# Side-chain chemistry at an antibody interface with a Microlunatus dehydratase

A site that mixes acidic and basic side chains with histidines and exposed hydrophobic groups poses a problem for a binder: it must cover the nonpolar surface without stranding polar groups away from water. Here, an antibody Fv was varied against such a site on a putative pterin-4-alpha-carbinolamine dehydratase from Microlunatus. All structures and effects on binding came from computation rather than experiment.

Target sequence: MPRLLTSEDVAVQLRDLPGWAYADDRLVREVQLATFAAALDLVVAVGGEAEEMNHHPDVDLRYDRVRFALWTHVAGGVTQYDVELAHRISALLP

Starting Fv: VH: QITLKESGPTLVKPTQTLTLTCTFSGFSRKRSNINASWIRQPPGKALEWLASIDMFDDKDNNPSLKSRLTVTKDTSKNQVVLTMTNMDPVDTATYYCARMILTLDDYFLIDIWGQGTLVTVSS VL: DIQMTQSPSSLSTSVGDRVTITCRASQDISNQLAWYQQKPGKAPKLLIYAASTLQSGVASRFSGSGSGTDFTFTISSLQPEDVATYFCQQYLGFPWTFGQGTKLEIK

A model of the two together, with the target as the first chain:
Amino acid sequence: MPRLLTSEDVAVQLRDLPGWAYADDRLVREVQLATFAAALDLVVAVGGEAEEMNHHPDVDLRYDRVRFALWTHVAGGVTQYDVELAHRISALLP
Amino acid sequence: QITLKESGPTLVKPTQTLTLTCTFSGFSRKRSNINASWIRQPPGKALEWLASIDMFDDKDNNPSLKSRLTVTKDTSKNQVVLTMTNMDPVDTATYYCARMILTLDDYFLIDIWGQGTLVTVSS
Amino acid sequence: DIQMTQSPSSLSTSVGDRVTITCRASQDISNQLAWYQQKPGKAPKLLIYAASTLQSGVASRFSGSGSGTDFTFTISSLQPEDVATYFCQQYLGFPWTFGQGTKLEIK
């Protein structure tokens, strides 16, 4: 199974992930987009990266806001898979 | 359409070190996500998992084989290499490489196998 | 280690028949069980994972069920191309362990 990161490891990784936070053993990010259509397009683009990795985020889409929560279920927390997905999501943001 | 192919010797002598290479091909993206396992099947026996390596170089070895196994990865060549020391006739088997993916619950799962290569260990 | 016991070890039946193969785990593995098909001289092929989820591109005559320790693999109507060895695998954790296989033949 994927290796669980310590809180210190996550803190180091967050230095290169502006806009992301560590909460409840998850990497979390909320973004607001110009329209519902733009928010939906972001979710689809993030879905493409998730499928490429076979590692998927929790996604909460509300109107023009999207919240991503990343964790590795079997590990019960954050792994390098979550950190990598966070980087790929960040590269897709406006 | 990712495919895997094992390569290496088909005959080794007892006490020699076996080195097998698994080559991944068919990637459609710029980045190669290589998560791989090695599995063997002795003639007439069940499959036995040997070792795994993920895209971040995290490794797991079958504890029954202890330090005989080393798995390394060369992402520039899309290759995973198994090294198994001190070969013995009981290690005669078909050796497979396999790709792992994460399931929705983030378990490692084999979704694609190589064709396998028979390695015979004899004097 | 988690032991996987598969039954029967071989089976000979007729085209169109329903085929059932069972797999028992020595401890609770939830639904973390896969079924593979291996034809002679070929690579194994994933058919089912998560006990009951069909892999993409797999014929609907294949199905799986079970949870915990007892699992069943079914071919609803056997076809000539289904001659193969079938085996289960737990993937709850390393070391991964496999059933010994069921050799399926047509009468």

Numbering is sequential along each chain, not by an antibody scheme. Binder residues are marked heavy or light, and unmarked residues belong to the target. Each round modified the template, meaning the best design up to that point.

## The heavy-chain loops around Tyr81 and His55

Round 1 introduced heavy Arg29Thr + Asp54Ser + Leu102Tyr. The arginine had formed a salt bridge with Glu52, the aspartate had hydrogen-bonded to Tyr81, and the leucine had rested against Pro2, His55 and Tyr81. The target was predicted to find this variant a far looser partner. No reliable pose emerged, and either lost polar contacts or crowding by the new tyrosine could have been responsible.

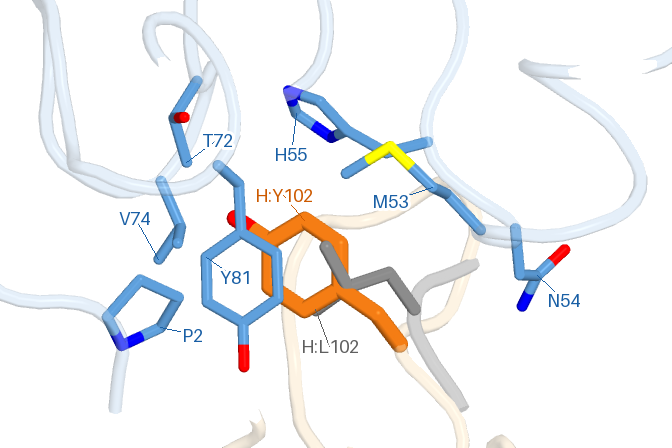
Heavy Leu102Tyr near Pro2, His55 and Tyr81, with the old side chain gray, the new one orange and target residues blue. Dashes in these pictures mark polar contacts in a single prediction; the discussion ignores those that don't recur across predictions.

Round 2 tested heavy Phe56Ile + Ile101Gln + Thr103Gln. The phenylalanine had covered Gln80, Tyr81 and Glu84, while the isoleucine had leaned on Asn54 and the threonine had grazed it. Modelled binding was impaired. Heavy Ile56 and Gln103 kept their predecessors' partners, but heavy Gln101 left Asn54. Hydrogen bonds to Tyr81, Val74 and His73 disappeared elsewhere, perhaps outweighing gains that included a salt bridge to Arg3.

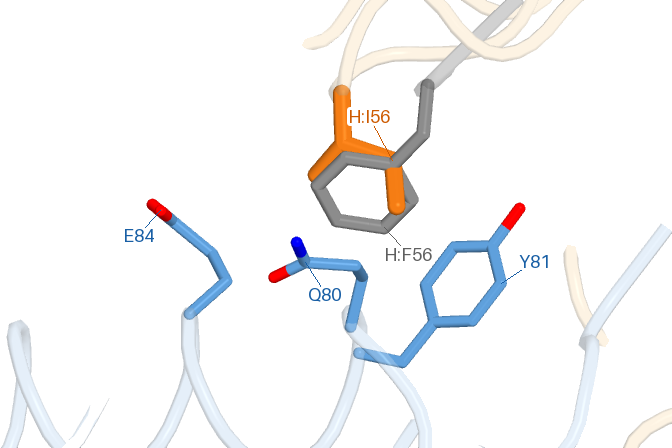
Heavy Phe56Ile beside Gln80, Tyr81 and Glu84.

Round 3 combined heavy Arg31His + Asp58Thr + Leu102Tyr + Asp105Pro. Besides the leucine, this replaced the salt-bridge partners of Glu49 and Arg3 and an aspartate whose backbone had bonded to that of Val74. Predicted affinity declined sharply, and the complex could not be placed with confidence. Lost charge pairing, added bulk or proline's missing amide hydrogen may have contributed.

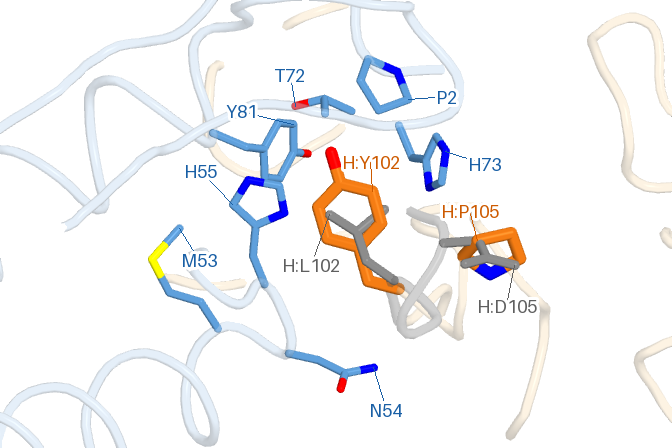
Heavy Leu102Tyr + Asp105Pro near His55, His73 and Tyr81.

Round 4 built heavy Phe56Tyr + Asp106Thr from the template. The phenylalanine had lain over Tyr81 and its neighbours, while the aspartate had touched Thr72 and hydrogen-bonded to His55 and to both the side chain and backbone of His73. The variant was computed to be much the weaker binder and had no dependable pose. Threonine probably could not reproduce the carboxylate's network, although the added ring hydroxyl may also have mattered.

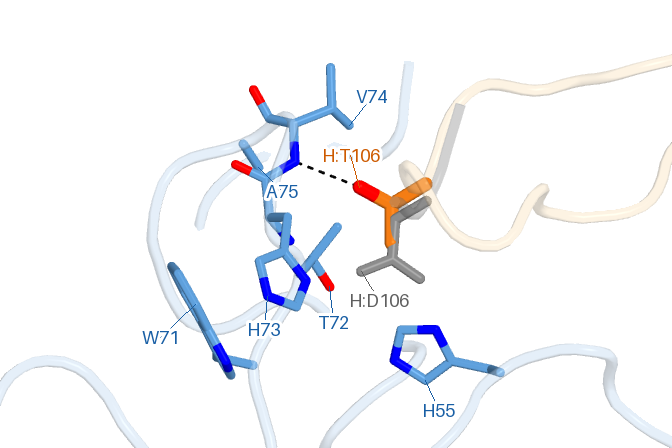
Heavy Asp106Thr among His55, Thr72 and His73.

## The charged helices and the His73 edge

Round 5 made heavy Arg29Lys + Arg31Tyr + Asp58Pro, replacing residues paired with Glu52, Glu49 and Arg3, respectively. Computationally, this variant bound very unfavorably compared with the template. Its geometry was unresolved, but proline removed a charge facing Arg3 and may have distorted CDR-H2.

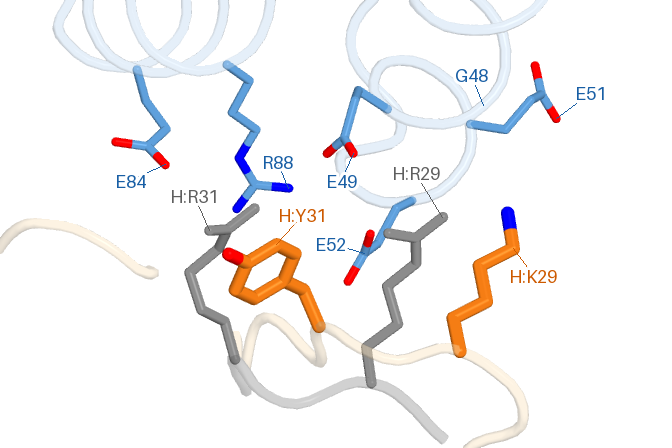
Heavy Arg29Lys + Arg31Tyr near Glu49, Glu52 and Arg88.

Round 6 brought together heavy Asn33Ile + Leu102Ile + Asp106Gly + Phe108Met. The asparagine had bonded to Arg88 and the Glu52 backbone, the leucine and aspartate had both met His55, and the phenylalanine had covered Met1, Pro2 and Tyr81. The model gave the target a much looser partner, with no trustworthy pose. Removing two hydrogen-bonding side chains was a plausible cause.

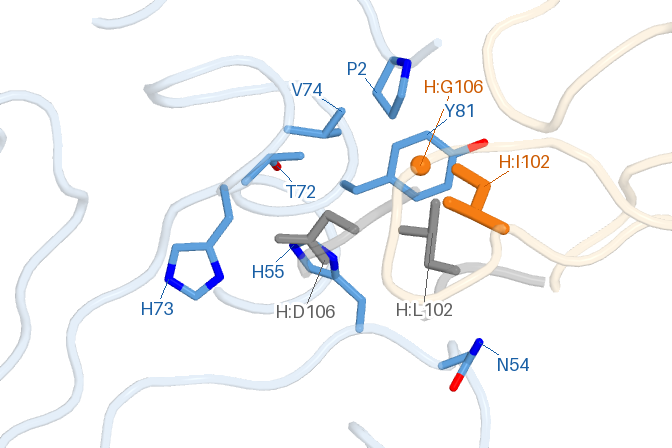
Heavy Leu102Ile + Asp106Gly near His55, His73 and Tyr81.

Round 7 examined heavy Arg29Lys + Arg31Tyr + Asn33Thr + Phe108Leu, altering the CDR-H1 partners of Glu49, Glu52 and Arg88 and the ring over Met1, Pro2 and Tyr81. Predicted binding was impaired. The tyrosine lay against Glu52 and Arg88, but the lysine found no lasting partner, and the threonine and leucine made only glancing contacts. The new packing apparently did not repay the lost interactions.

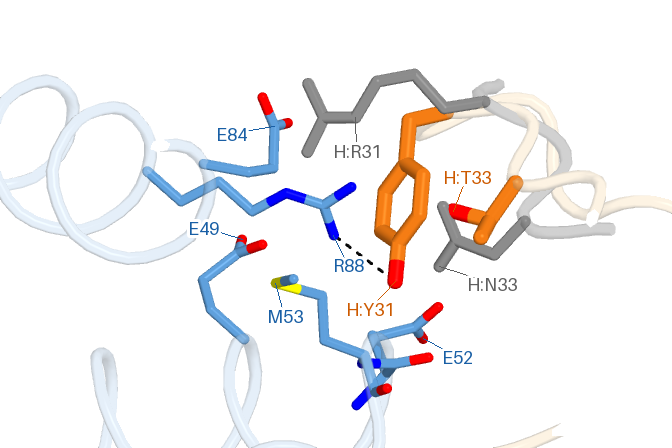
Heavy Arg31Tyr + Asn33Thr near Glu49, Glu52 and Arg88.

Round 8 paired heavy Arg31Tyr + Asp105Tyr. The arginine had bridged to Glu49 while pressing against the like-charged Arg88, and the aspartate had offered only its backbone bond to Val74. Predicted affinity improved, and the variant became the template. Heavy Tyr105 kept that bond and added packing against His73, whereas heavy Tyr31 merely brushed Glu52. The added packing, relief of charge repulsion, or both may have outweighed lost contacts with Glu49, Asn54 and Pro2.

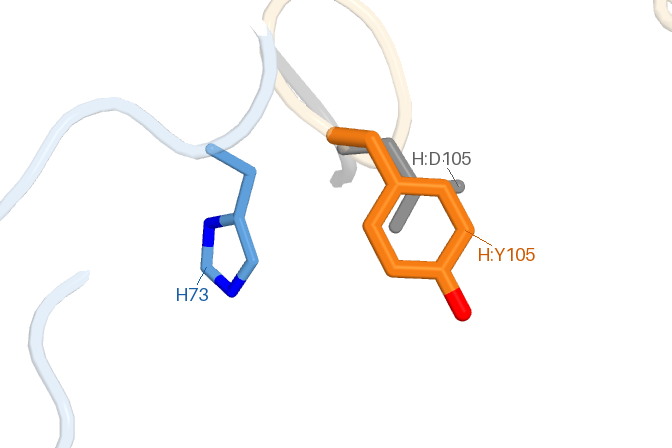
Heavy Asp105Tyr beside His73.

## The Tyr81 face and its neighbouring loops

Round 9 built heavy Asp54Leu + Met55Trp + Tyr105Gln on this template. The aspartate and methionine had both contacted Tyr81, and the tyrosine had engaged His73 and Val74. The variant was predicted to be by far the weaker binder. No clear pose was obtained, so crowding at Tyr81 and loss of the ring at His73 remained conjectures.

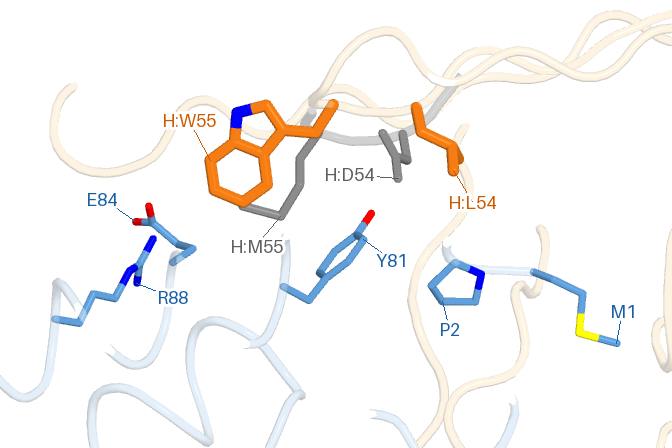
Heavy Asp54Leu + Met55Trp near Tyr81, Glu84 and Arg88.

Round 10 applied heavy Tyr31His + Phe56Ala + Asp58Asn + Phe108Trp at positions that had touched Glu52, the Tyr81 helix, Arg3 and the Met1–Pro2–Tyr81 patch, respectively. In the calculation, it bound far less favorably than the template and lacked a settled pose. It may have suffered from deleting one ring, enlarging another or neutralizing a salt bridge.

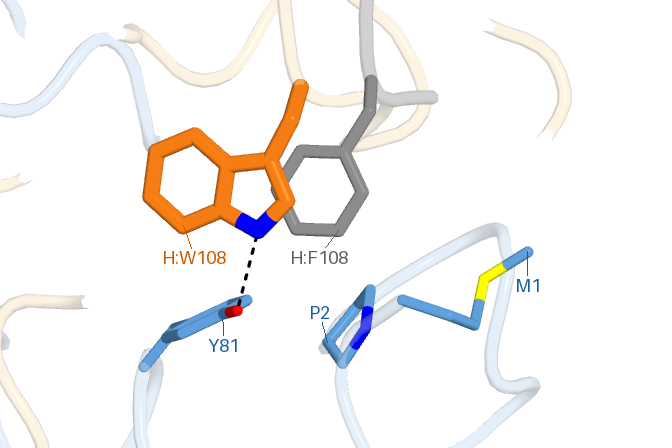
Heavy Phe108Trp beside Met1, Pro2 and Tyr81.

Round 11 introduced heavy Leu102Arg + Tyr105Lys. The leucine had nestled against Asn54, His55 and Tyr81, and the tyrosine against His73. The target was expected to find this a much looser partner. Yet the lysine preserved the old contacts, and the arginine added hydrogen bonds to Met53, Asn54 and His55. The contacts did not explain the result, though burying a positive charge may have been costly.

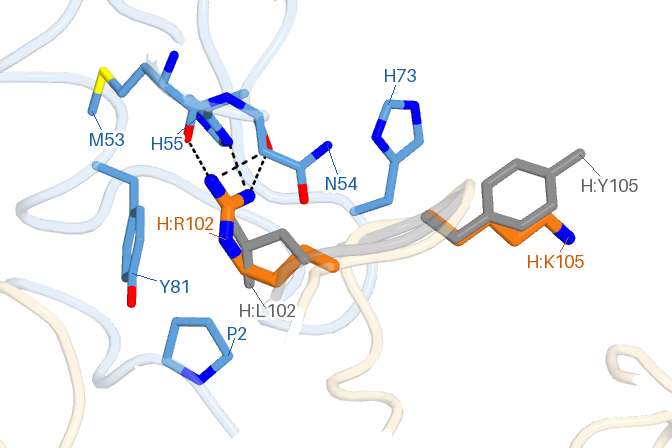
Heavy Leu102Arg + Tyr105Lys near Asn54, His55, His73 and Tyr81.

## The target's N-terminus and the wider heavy–light surface

Round 12 tested heavy Arg29Lys + Asn35Gln with light Trp96Phe. In this template only the asparagine had held a steady contact, a hydrogen bond to Tyr81. Modelled binding was improved, and all three substitutions were carried forward. Heavy Gln35 both bonded to and packed against Tyr81, while heavy Asp54 lost its bond there. Glutamine's longer reach may have helped, but indirect effects of the other two residues, still without stable contacts, could not be excluded.

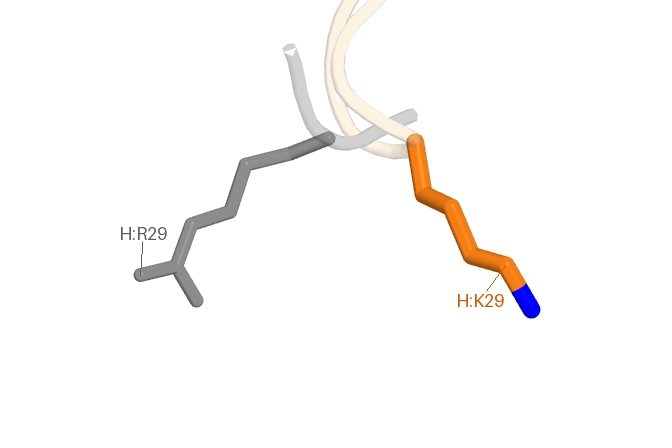
Heavy Arg29Lys, with the old binder laid onto the new pose and no target residue close enough to draw.

Round 13 combined heavy Ser32Asp + Tyr107Trp + Phe108Met with light Leu92Glu. The tyrosine had covered Val74 and the phenylalanine Met1, Pro2 and Tyr81, while the other two had lacked lasting partners. Computed affinity improved, making this the template. Tryptophan retained Val74, methionine retained Met1 and Pro2, and the new aspartate and glutamate grazed Arg88 and Met1, respectively. Arg3 gained a salt bridge with heavy Asp60 and a bond to the heavy Lys59 backbone, and light Phe94 met Met1. A closer fit around the target's N-terminus seemed likely, though no single substitution could be credited.

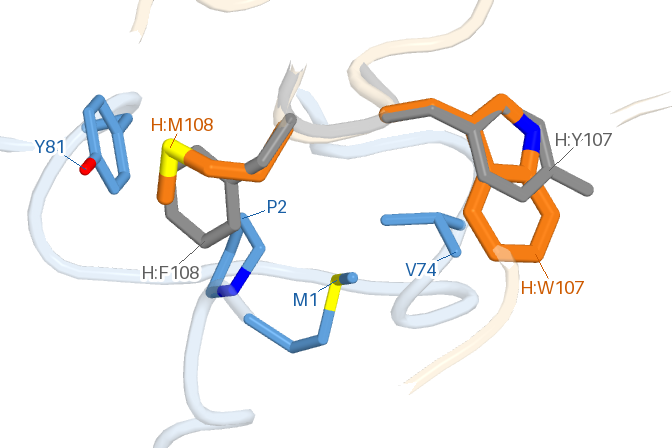
Heavy Tyr107Trp + Phe108Met near Met1, Pro2, Val74 and Tyr81.

Round 14 derived heavy Lys30Ala + Asp54Ser from that template. The lysine had paired with Glu49, and the aspartate had only skimmed Tyr81. The variant was the weaker binder in the model. Serine still skimmed Tyr81, but the salt bridge vanished, as did the backbone bond from heavy Lys59 to Arg3. These losses probably contributed.

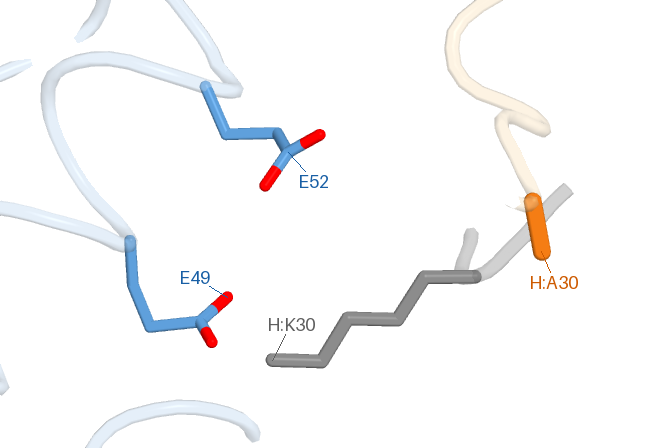
Heavy Lys30Ala beside Glu49 and Glu52.

Round 15 made heavy Met55Phe + Leu102Met with light Glu92Val. The methionine had rested on Tyr81 and the leucine on His55 and Tyr81, while the glutamate had brushed Met1. Computationally, the variant compared very unfavorably with the template. Each replacement kept the same partners, although heavy Asn33 lost Arg88 and heavy Ile101 lost Asn54. Altered shape may have shifted the loops, but the contacts hardly explained so large a decline.

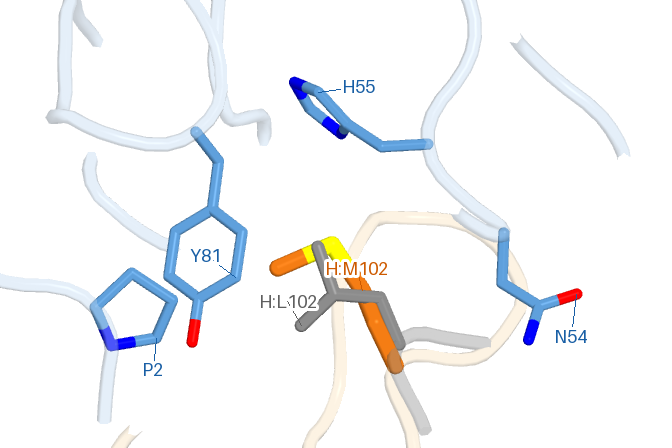
Heavy Leu102Met among Pro2, Asn54, His55 and Tyr81.

Round 16 joined heavy Asp106Asn to light Phe94Thr + Phe96Ile. The aspartate had linked His55 and His73, and both rings had lain against Met1. The target was predicted to find this variant a far looser partner, and no credible pose resulted. The histidines may have needed a carboxylate, or Met1 its aromatic cover.

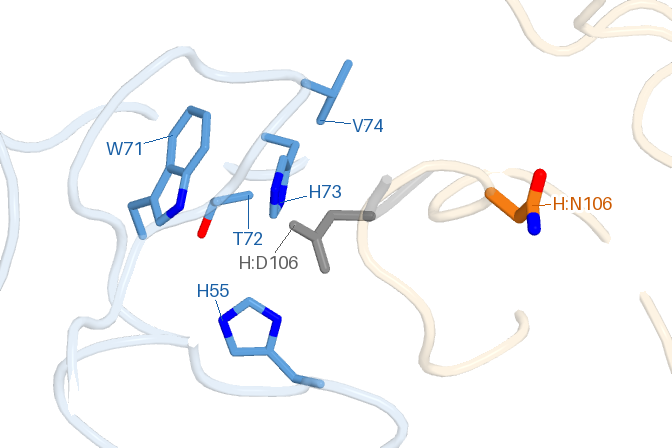
Heavy Asp106Asn near His55, Thr72 and His73, with the variant laid onto the template's pose.

Round 17 examined heavy Asp54Arg + Asp58Ser + Asp60Asn. The first aspartate had grazed Tyr81, and the others had formed salt bridges with Arg3. Predicted binding was severely impaired, and the pose was uncertain. Replacing an acidic cluster with a net positive one probably disfavored the approach of Arg3.

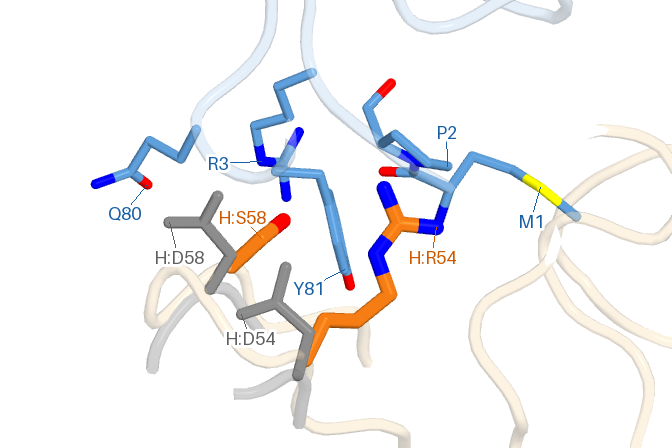
Heavy Asp54Arg + Asp58Ser near Arg3 and Tyr81, with the variant laid onto the template's pose.

## The interface as a whole

The best design arose in round 13 and was predicted to bind far better than the starting Fv. It carried heavy Arg29Lys + Arg31Tyr + Ser32Asp + Asn35Gln + Asp105Tyr + Tyr107Trp + Phe108Met and light Leu92Glu + Trp96Phe.

Final Fv: VH: QITLKESGPTLVKPTQTLTLTCTFSGFSKKYDNIQASWIRQPPGKALEWLASIDMFDDKDNNPSLKSRLTVTKDTSKNQVVLTMTNMDPVDTATYYCARMILTLYDWMLIDIWGQGTLVTVSS VL: DIQMTQSPSSLSTSVGDRVTITCRASQDISNQLAWYQQKPGKAPKLLIYAASTLQSGVASRFSGSGSGTDFTFTISSLQPEDVATYFCQQYEGFPFTFGQGTKLEIK

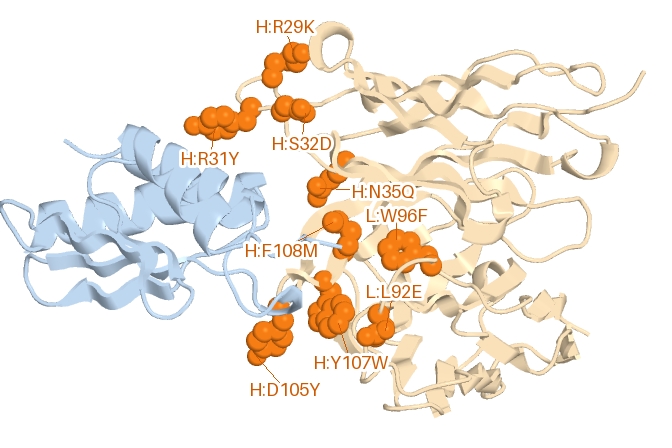
The whole final complex, with the target pale blue, the binder pale orange and side chains that differ from the start as orange spheres.

Because substitutions always came in groups, preferences at single positions remained inferences. Among polar contacts, the predictions favored a carboxylate at heavy 106 for His55 and His73, acids at heavy 58 and 60 for Arg3, lysine at heavy 30 for Glu49, and amides at heavy 33 and 35 for Arg88 and Tyr81.

For packing, they favored heavy Met55, Phe56 and Leu102 around Tyr81, aromatic rings at heavy 105 and 107 against His73 and Val74, and heavy Met108 with light Phe94 and Phe96 over Met1. They disfavored every variant that replaced heavy Leu102 or Phe56, put a ring at heavy 55, or removed the acid at heavy 54, 58 or 106.